# Fitting an antibody to a mixed surface on a HicB antitoxin

Charged side chains are comfortable in water, while nonpolar ones prefer to be buried. A binder that covers both kinds has to shelter the greasy groups without stranding the charges. This site poses that problem, with acidic, basic and aromatic residues mingled along a helical surface and a short strand beside it. The target is a type II toxin-antitoxin system HicB family antitoxin from an Anaerolineae bacterium, possibly just one domain of the protein.

Target sequence: MNNNPQHDLAYYLTLPYTIEVIADEDGGWFVHIPLLEGCMSQGDTWEEVLEMINDAKEGWLWVALKYGHIIPEPSVIEMQALQVE

The starting binder was an antibody Fv: VH: DVQLQESGPSLVKPSQTLSLTCSVTGDSITRGSWSWIRKFPGNRLEYMGYVRPDGYTYYNPSLKSRISITRDTSKNQYYLDLNSVTTEDTATYYCANVLLDYWGQGTLVTVSA VL: DIVLTQSPATLSVTPGNSVSLSCRASQSVGVLLHWYQQKSHESPRLLIKYASTLESGIPSRFRGRGRGTRFRLSINSVETEDFGMYFCQQVFSDPPTFGGGTKLEIK

Folding the sequences together gives this model.
Amino acid sequence: MNNNPQHDLAYYLTLPYTIEVIADEDGGWFVHIPLLEGCMSQGDTWEEVLEMINDAKEGWLWVALKYGHIIPEPSVIEMQALQVE
Amino acid sequence: DVQLQESGPSLVKPSQTLSLTCSVTGDSITRGSWSWIRKFPGNRLEYMGYVRPDGYTYYNPSLKSRISITRDTSKNQYYLDLNSVTTEDTATYYCANVLLDYWGQGTLVTVSA
Amino acid sequence: DIVLTQSPATLSVTPGNSVSLSCRASQSVGVLLHWYQQKSHESPRLLIKYASTLESGIPSRFRGRGRGTRFRLSINSVETEDFGMYFCQQVFSDPPTFGGGTKLEIK
């Protein structure tokens, strides 16, 4: 059924994509979303970097939807964990 | 690595059709979306249009009736045709993928009598 | 079409100093704004995508910020290789329009 391009940006923004966070040696934070290739950001504080990675994620997903690129979804195990919470 | 290179005439007369070729190496043009951009004298950039893997084309409304973007997948090339040119179409023309992280070198096309 | 207004038109700087370039959109583009560098006789080079994401291979002295209608590109400790033109582009609405550019030149 879901060969249908009916999923919209809001759907993907609710999915539990893992965010990997790495402390920068020069101070601040480097973050990326491994499942979304090239979706990354950096910031000076945790609050800043969280806002910036959410912005990068929105942009990445929007472009993928516009051009019909494949959008990977989190694994079934991750989806089950989100459901239990 | 993906590489793009423009080719075509450097001089075109008014009212003629400007035809350019973009040769792509390092990836198949059927797996991506490909665009044309031009830069006018005075550093103004204009996005002209793109073609998607499924063959859908988008054209800037400012060029709608004059522009055509096509491709030849056997040659791994895509093309720009711009009809009925005037001196206002003098610019450097670039081919690029739609994410604009890969650009050709650009080719200057002068429209002059 | 969405109009992008870049300021200043020209920015003169001594290498080693830091600069900030402005891009203002005529309506909100969210974070769908990119920055490019173009040196003389070269093609544009993507620096920043989605307002703040540094493109692979771009030095960390480049930093983008902004959302909605106001965006900035900062360059900490400008190096001689950084001189040239800088363009912003919105990719929210077709056609994906460009700003008029800022020329970064040696003081």
């Amino acid at each position: 059924m879901n060969n249908n391009p009916q999923h919209d940006l809001a759907y993907y923004l609710t999915l539990p994509y893992t965010i990997e966070v790495i402390a920068d040696e020069d101070g601040g934070w480097f973050v990326h979303i491994p499942l979304l290739e090239g979706c990354m950001s950096q910031g000076d504080t945790w609050e800043e970097v969280l806002e910036m990675i959410n912005d990068a994620k929105e942009g990445w997903l929007w472009v993928a939807l516009k051009y019909g690129h494949i959008i990977p979804e989190p694994s079934v195990i991750e989806m089950q964990a989100l459901q239990v919470e | 690595d993906v590489q793009l290179q423009e080719s075509g005439p450097s001089l075109v007369k008014p009212s003629q059709t400007l035809s350019l070729t973009c040769s792509v190496t390092g990836d198949s043009i059927t797996r991506g979306s490909w665009s044309w951009i031009r830069k006018f004298p005075g550093n103004r950039l204009e996005y002209m249009g793109y073609v998607r893997p499924d063959g859908y084309t988008y054209y800037n409304p400012s060029l709608k009736s004059r522009i055509s973007i096509t491709r030849d997948t056997s040659k791994n090339q895509y093309y720009l045709d711009l009809n009925s040119v005037t001196t206002e179409d003098t610019a450097t023309y670039y081919c690029a993928n739609v994410l604009l992280d890969y650009w050709g070198q650009g080719t200057l096309v002068t429209v002059s009598a | 079409d969405i109009v992008l207004t870049q300021s200043p038109a020209t920015l003169s700087v001594t290498p080693g100093n830091s600069v900030s370039l402005s891009c203002r959109a005529s309506q909100s583009v969210g974070v769908l704004l990119h920055w490019y560098q173009q040196k003389s006789h070269e093609s544009p080079r993507l620096l920043i995508k989605y307002a703040s994401t540094l493109e692979s291979g771009i030095p960390s002295r480049f930093r983008g910020r902004g959302r909605g209608t106001r965006f900035r590109l900062s360059i900490n400790s400008v190096e001689t290789e950084d001189f040239g033109m800088y363009f912003c582009q919105q990719v929210f609405s077709d056609p994906p329009t460009f700003g008029g550019g800022t020329k970064l030149e040696i003081k």

Residues are numbered sequentially along each chain, not by an antibody scheme. All structures and outcomes here came from computational prediction, with no assay behind them.

## The light-chain loops along the helix

The first trial combined light-chain L33V in CDR-L1 with V91A in CDR-L3. Predicted binding was about equal to that of the starting design, which stayed in place. Position 33 had no stable target contact with either side chain, and position 91 only grazed the target's Trp62 and Lys66 before and after. Light-chain Leu32 slipped off the target's Gly59, but trimming these peripheral side chains apparently cost little.

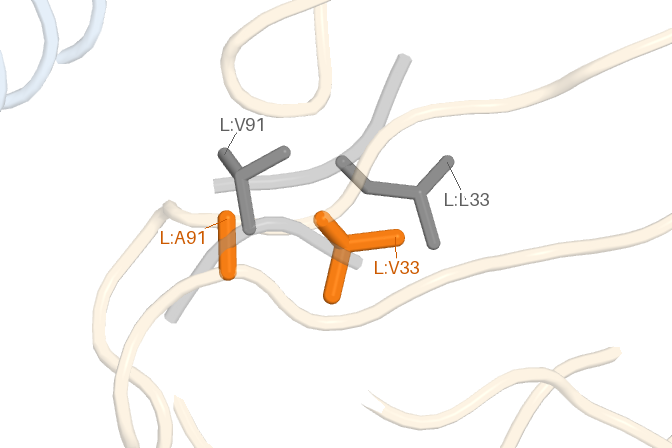
Light-chain L33V and V91A, with old side chains in gray and new ones in orange; target residues, blue in these close-ups, are too distant to appear here. The close-ups each come from a single predicted structure, whose polar contacts are dashed; the text goes by what most predictions agree on, which may be fewer bonds.

Next came light-chain L32G in CDR-L1 with S52G in CDR-L2. Predicted affinity went down, and the pair was dropped. Leu32 had rested against the target's Gly59 and Trp62, whereas glycine made no lasting contact. Position 52 stayed at the fringe, near the target's Met52. The lost nonpolar cover is the likelier cause, though the two edits were not separated.

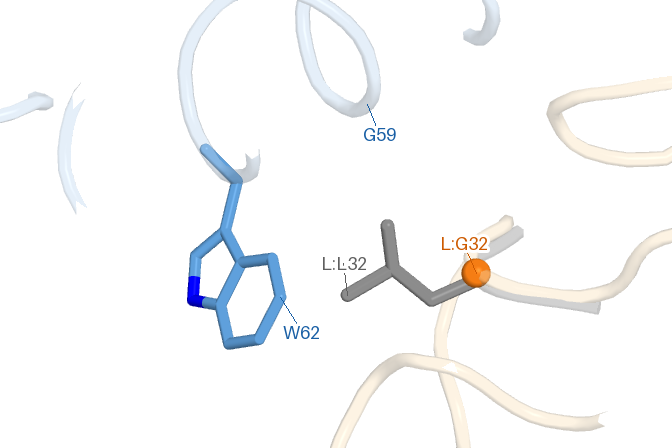
Light-chain L32G beside the target's Gly59 and Trp62.

## CDR-L3 and the target's Lys66

With light-chain D94E alone, expected affinity fell sharply. Asp94 had formed a salt bridge with the target's Lys66, and the glutamate variant could not be placed on the target with confidence. Glutamate keeps the charge but adds a methylene, so charge alone was evidently not enough.

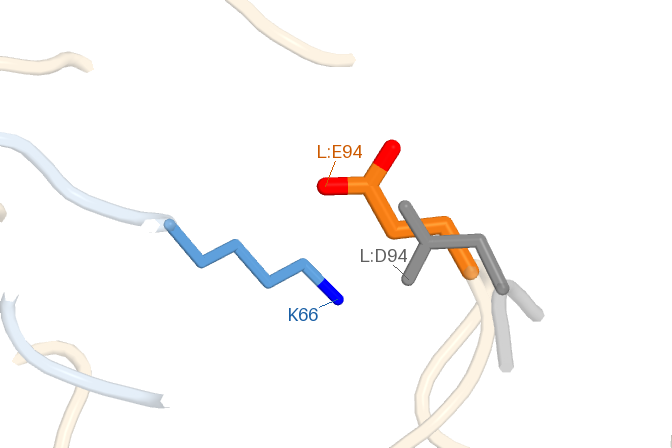
Light-chain D94E and the target's Lys66.

Light-chain D94S was also predicted to bind far worse than the starting design. Serine is short and polar but cannot form a salt bridge, and again no reliable complex emerged. Neither replacement was kept. Together they suggest that this position needs both the negative charge and the short reach of aspartate.

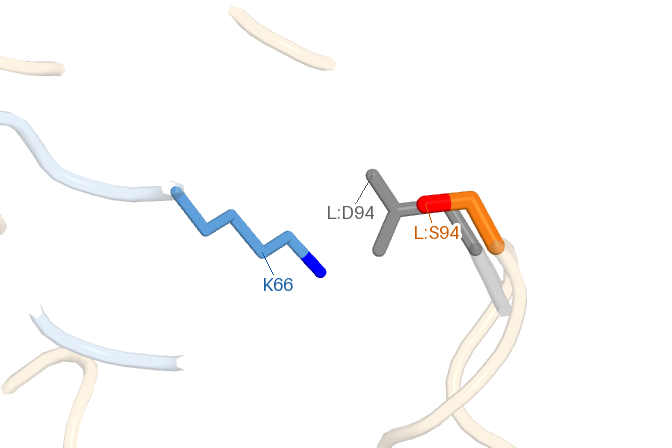
Light-chain D94S, laid onto the earlier design's pose, with the target's Lys66.

## CDR-L2, CDR-H3 and the helix face

For light-chain Y50I, in CDR-L2, the affinity prediction pointed up, and this became the best design so far. Tyr50 had lain across the target's Gly59, Trp60 and Val63, while isoleucine settled against Gly59 alone. Lost contacts do not explain a gain. One possibility is that a compact aliphatic group suits the flat patch left by a helical glycine better than a long ring carrying a hydroxyl.

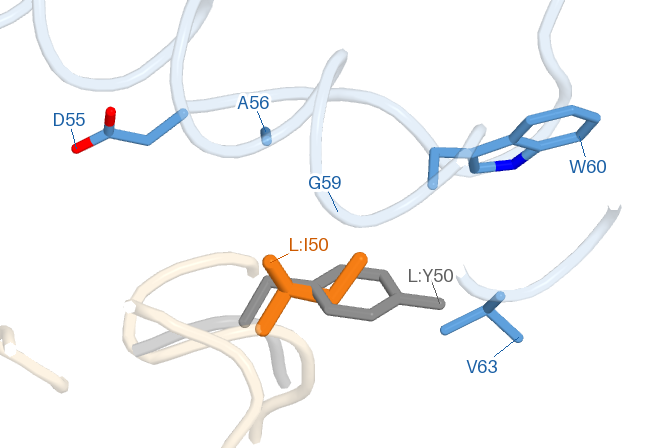
Light-chain Y50I among the target's Asp55, Ala56, Gly59, Trp60 and Val63.

As a result of heavy-chain V98H and light-chain S52W, modelled affinity dropped steeply, and both were discarded. Val98, in CDR-H3, had leaned on the target's Tyr67, and Ser52 had only brushed the target's Met52. The variant had no dependable bound structure. Both edits put rings where smaller side chains had been, so crowding is plausible, but either could have been responsible.

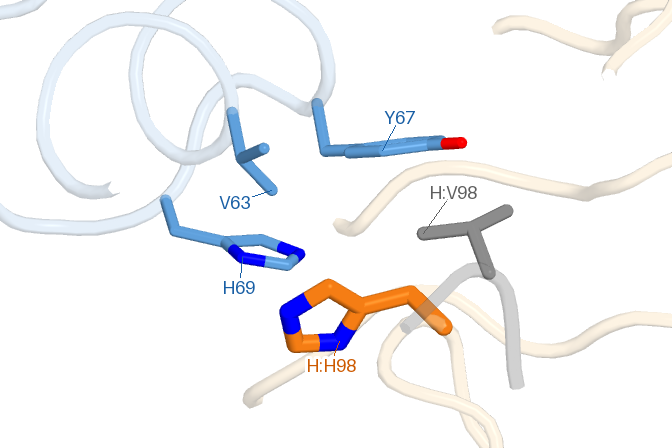
Heavy-chain V98H near the target's Val63, Tyr67 and His69.

## CDR-L1 and its neighbors

The next trial joined heavy-chain G32D with light-chain L32I and S93G. Predicted binding was better than that of the best design so far, and all three were carried forward. Light-chain Ile32 kept leucine's contacts with the target's Gly59 and Trp62 and also reached Val63. Light-chain Gly93 came just within range of the target's Lys66, while heavy-chain position 32, in CDR-H1, still only skimmed the target's His69.

Nearby, light-chain Val91 gained a backbone hydrogen bond to Lys66 and a contact with Tyr67 on the target, although light-chain Arg67 lost a salt bridge to the target's Glu51. Isoleucine's branching may fit the helix better, and glycine may let CDR-L3 settle closer, but no edit can be credited alone.

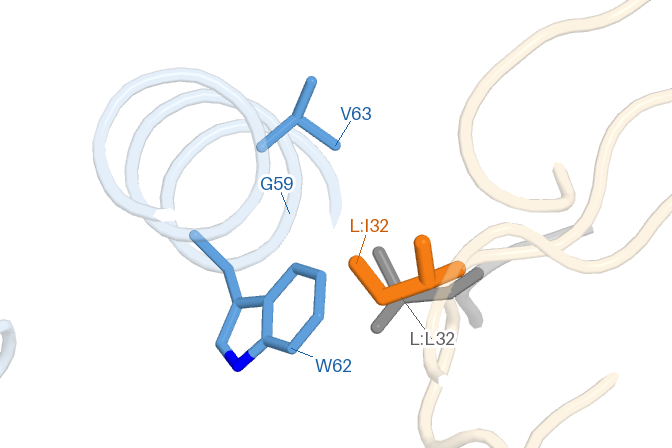
Light-chain L32I against the target's Gly59, Trp62 and Val63.

Heavy-chain D32R with light-chain V31F and L54F sent predicted affinity far down, and the set was rejected. Heavy-chain Arg32 remained marginal to the target's His69. Light-chain Phe31 touched the target's Glu58 as well as valine's old partner Asp55, and Phe54 firmed up a faint contact with the target's Gln42. Light-chain Val91 lost touch with the target's Tyr67. The new rings lay against charged and polar groups, where they may have displaced water without replacing its hydrogen bonds.

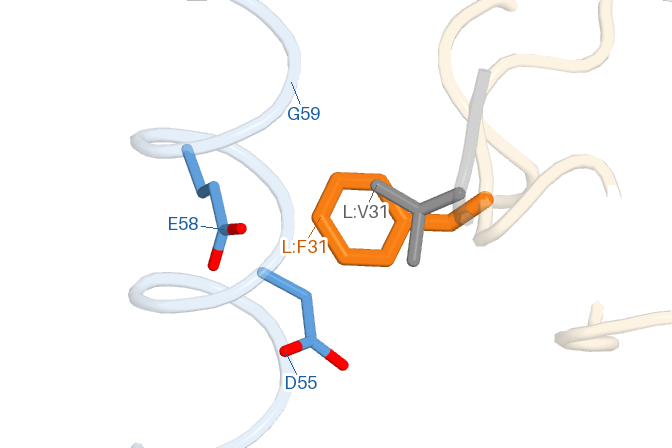
Light-chain V31F beside the target's Asp55, Glu58 and Gly59.

## The strand edge and the aromatic patch

Following heavy-chain V98Y and light-chain T53V and F92Y, expected affinity decreased, so none was kept. Heavy-chain Tyr98 spread beyond the target's Tyr67 to Val63 and His69. In CDR-L2, Val53 gave up threonine's hydrogen bond to the backbone of the target's Met40 but touched both Met40 and Ala56. In CDR-L3, Tyr92 met the target's Trp62 as phenylalanine had. The contacts do not single out a cause, and broader contact did not mean a better prediction.

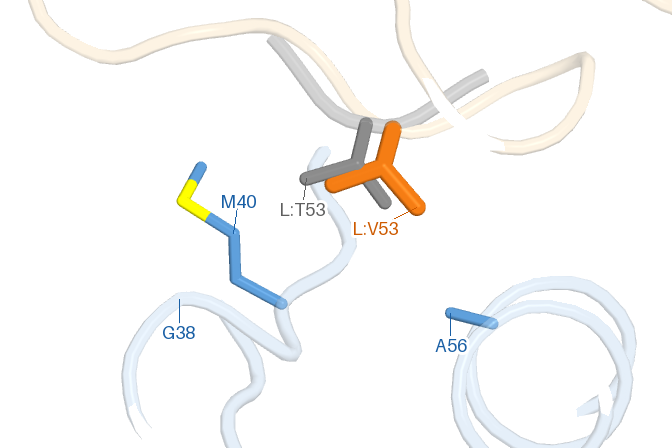
Light-chain T53V near the target's Gly38, Met40 and Ala56.

Light-chain S52N with T53I was predicted to bind better than the best design so far, and replaced it. Where serine had hardly reached the target, Asn52 hydrogen-bonded to the target's Ser41 and the backbone of Met52, and also nestled against Met52. Ile53, like valine before it, traded threonine's hydrogen bond for nonpolar contact with the target's Met40 and Ala56.

The surroundings shifted too. In the light-chain framework, Arg63 gained a salt bridge to the target's Glu48, and Arg65 a hydrogen bond to the target's Gln42 backbone. Heavy-chain Leu99 reached the target's Val63, while light-chain Val91 left Tyr67. An amide that can donate and accept hydrogen bonds, next to a larger aliphatic group, plausibly suits this junction of strand and helix, though their shares of the gain are unknown.

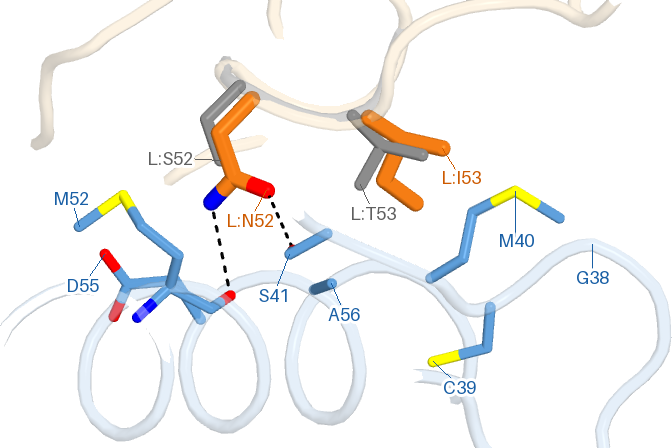
Light-chain S52N and T53I with target residues including Met40, Ser41, Met52 and Ala56.

## The heavy chain around the target's Tyr67

For heavy-chain Y50A, R52K and L99T, the affinity forecast was flat, and the best design so far stood. In CDR-H2, Tyr50 and Arg52 had flanked the target's Tyr67, with Arg52 also hydrogen-bonding to the Lys66 backbone. Leu99, in CDR-H3, had touched the target's Val63. None of the replacements held a steady contact, and heavy-chain Ser33 and Pro53 lost interactions with the target's His69. On the light chain, Ile50 picked up the target's Val63 as Ile32 let it go. That so much could vanish suggests these heavy-chain contacts contribute little to the prediction.

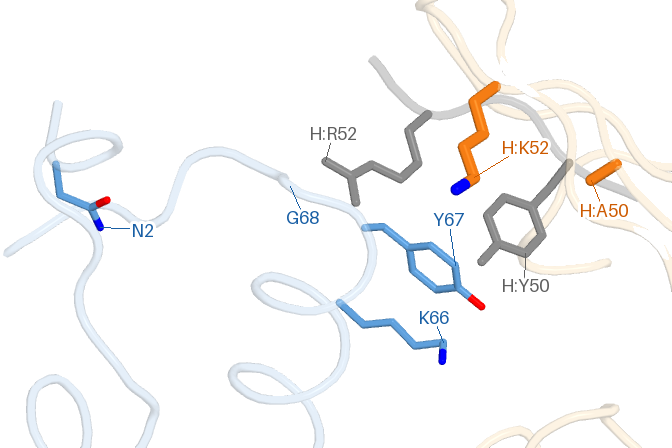
Heavy-chain R52K and Y50A near the target's Asn2, Lys66, Tyr67 and Gly68.

## The light chain around the target's Gly59 and Trp62

As a result of light-chain I32W, computed affinity plunged, and the edit was dropped. Ile32 had fitted against the target's Gly59, Trp62 and Val63, but tryptophan left the binding arrangement uncertain. The indole was probably too large for this space.

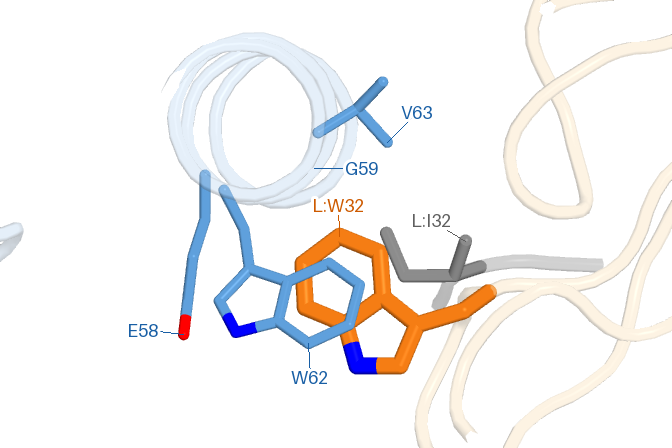
Light-chain I32W with the target's Glu58, Gly59, Trp62 and Val63.

Light-chain F92I was predicted to bind worse than the best design so far and was not kept. Isoleucine still touched the target's Trp62, but the backbone hydrogen bond from position 92 to the target's Lys66 disappeared. So did heavy-chain Leu99's contact with Val63 and light-chain Arg63's salt bridge to Glu48. A side chain that branches next to the backbone may sit less comfortably here than phenylalanine.

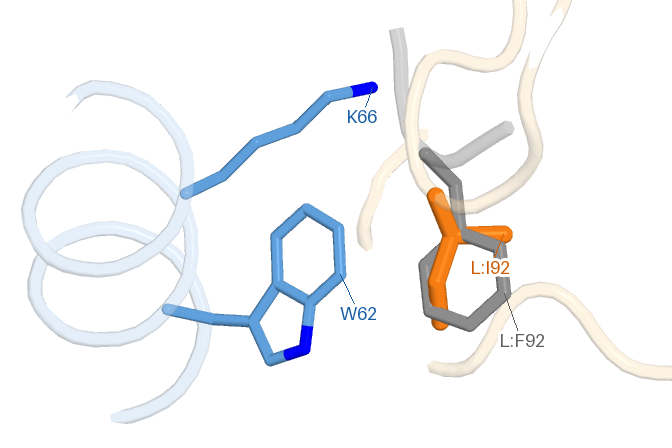
Light-chain F92I beside the target's Trp62 and Lys66.

With light-chain I32V, predicted affinity stayed about level, and isoleucine was retained. Valine lost the target's Gly59 but kept Trp62 and Val63, while light-chain Val91 regained the target's Tyr67. This position seems to tolerate slight shrinkage within the branched aliphatic family.

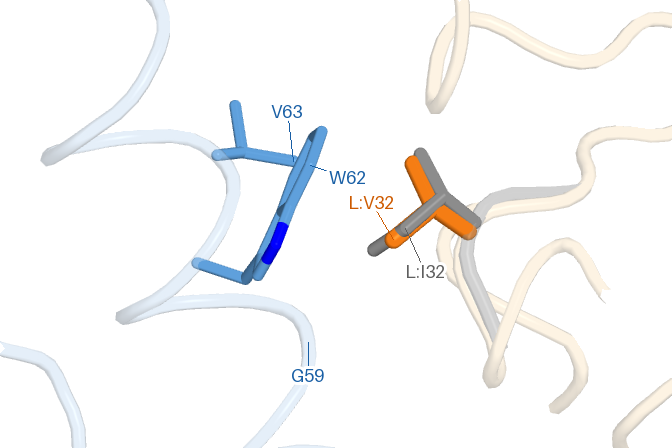
Light-chain I32V against the target's Gly59, Trp62 and Val63.

After light-chain I50R and L54I, expected affinity decreased greatly, and both were discarded. Arg50 touched the target's Gly59 and Trp60, as Ile50 did by this stage, and position 54 stayed on the margins of the target's Met40 and Gln42. However, light-chain Asn52 lost its hydrogen bonding to the target's Ser41 and Met52. A long, charged side chain on a nonpolar patch may have unsettled CDR-L2, although L54I could also have contributed.

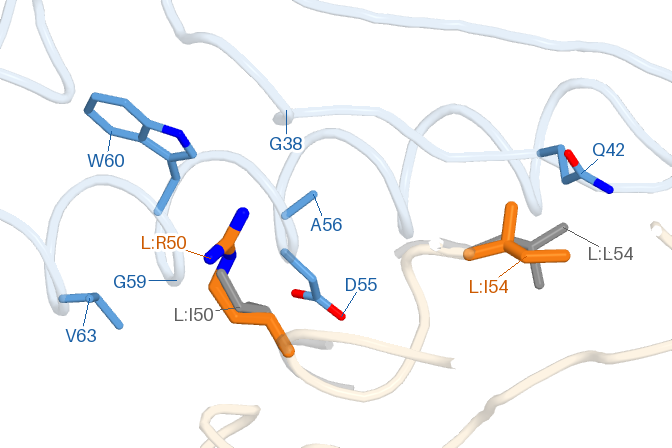
Light-chain I50R and L54I with target residues including Gln42, Gly59 and Trp60.

Heavy-chain D32G and Y50V with light-chain F92M gave predicted binding about equal to that of the best design so far, which was kept. Heavy-chain position 32 stayed at the edge of the target's His69, and Val50 preserved the contact with the target's Tyr67, which light-chain Val91 also touched. Light-chain Met92 stayed against the target's Trp62 but lost the backbone hydrogen bond to Lys66. Since isoleucine had lost it too, that bond alone probably does not explain the cost of F92I. Flexible methionine may fit better, or the other edits may have compensated.

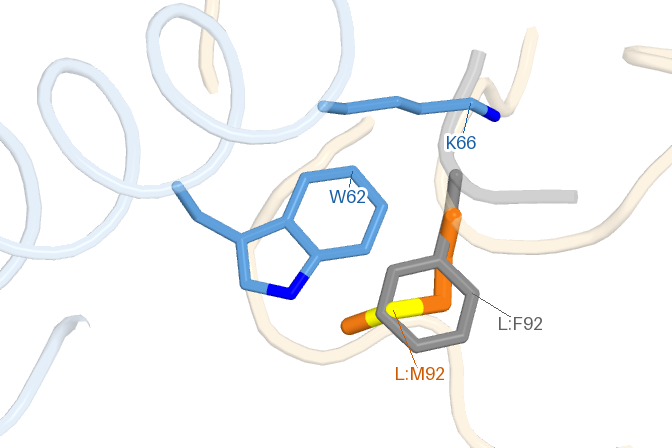
Light-chain F92M beside the target's Trp62 and Lys66.

## What this target wants

The best design overall came from the S52N and T53I trial: VH: DVQLQESGPSLVKPSQTLSLTCSVTGDSITRDSWSWIRKFPGNRLEYMGYVRPDGYTYYNPSLKSRISITRDTSKNQYYLDLNSVTTEDTATYYCANVLLDYWGQGTLVTVSA VL: DIVLTQSPATLSVTPGNSVSLSCRASQSVGVILHWYQQKSHESPRLLIKIANILESGIPSRFRGRGRGTRFRLSINSVETEDFGMYFCQQVFGDPPTFGGGTKLEIK

It carried heavy-chain G32D and light-chain L32I, Y50I, S52N, T53I and S93G. Its interface was confidently modelled, and it was predicted to bind far better than the start.

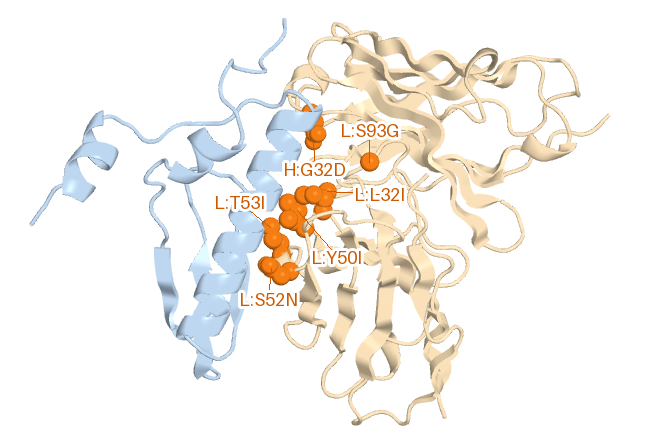
The final complex, with the target in pale blue, the binder in pale orange and side chains that differ from the start as orange spheres.

The predictions favor an interface carried mainly by the light chain. Its clearest preferences are aspartate at 94, facing the target's Lys66, and compact aliphatic side chains over the target's Gly59, Trp60, Trp62 and Val63: isoleucine at 50, and isoleucine or valine at 32. Phenylalanine at 92, and perhaps methionine, suits the target's Trp62. Asn52 and Ile53 are favored as a pair near the target's Met40, Ser41, Met52 and Ala56.

Light-chain Arg63, Arg65 and Arg67 complement the target's Asp44, Glu48, Asp55 and Glu58 in the model, though they were never varied. Heavy-chain positions 50, 52 and 99 appear forgiving.

On the light chain, the predictions argue against glutamate or serine at 94, tryptophan at 32 and isoleucine at 92. With less certainty, because the edits came in groups, they also disfavor glycine at 32, arginine at 50, and rings at 31, 52 and 54 or at heavy-chain 98.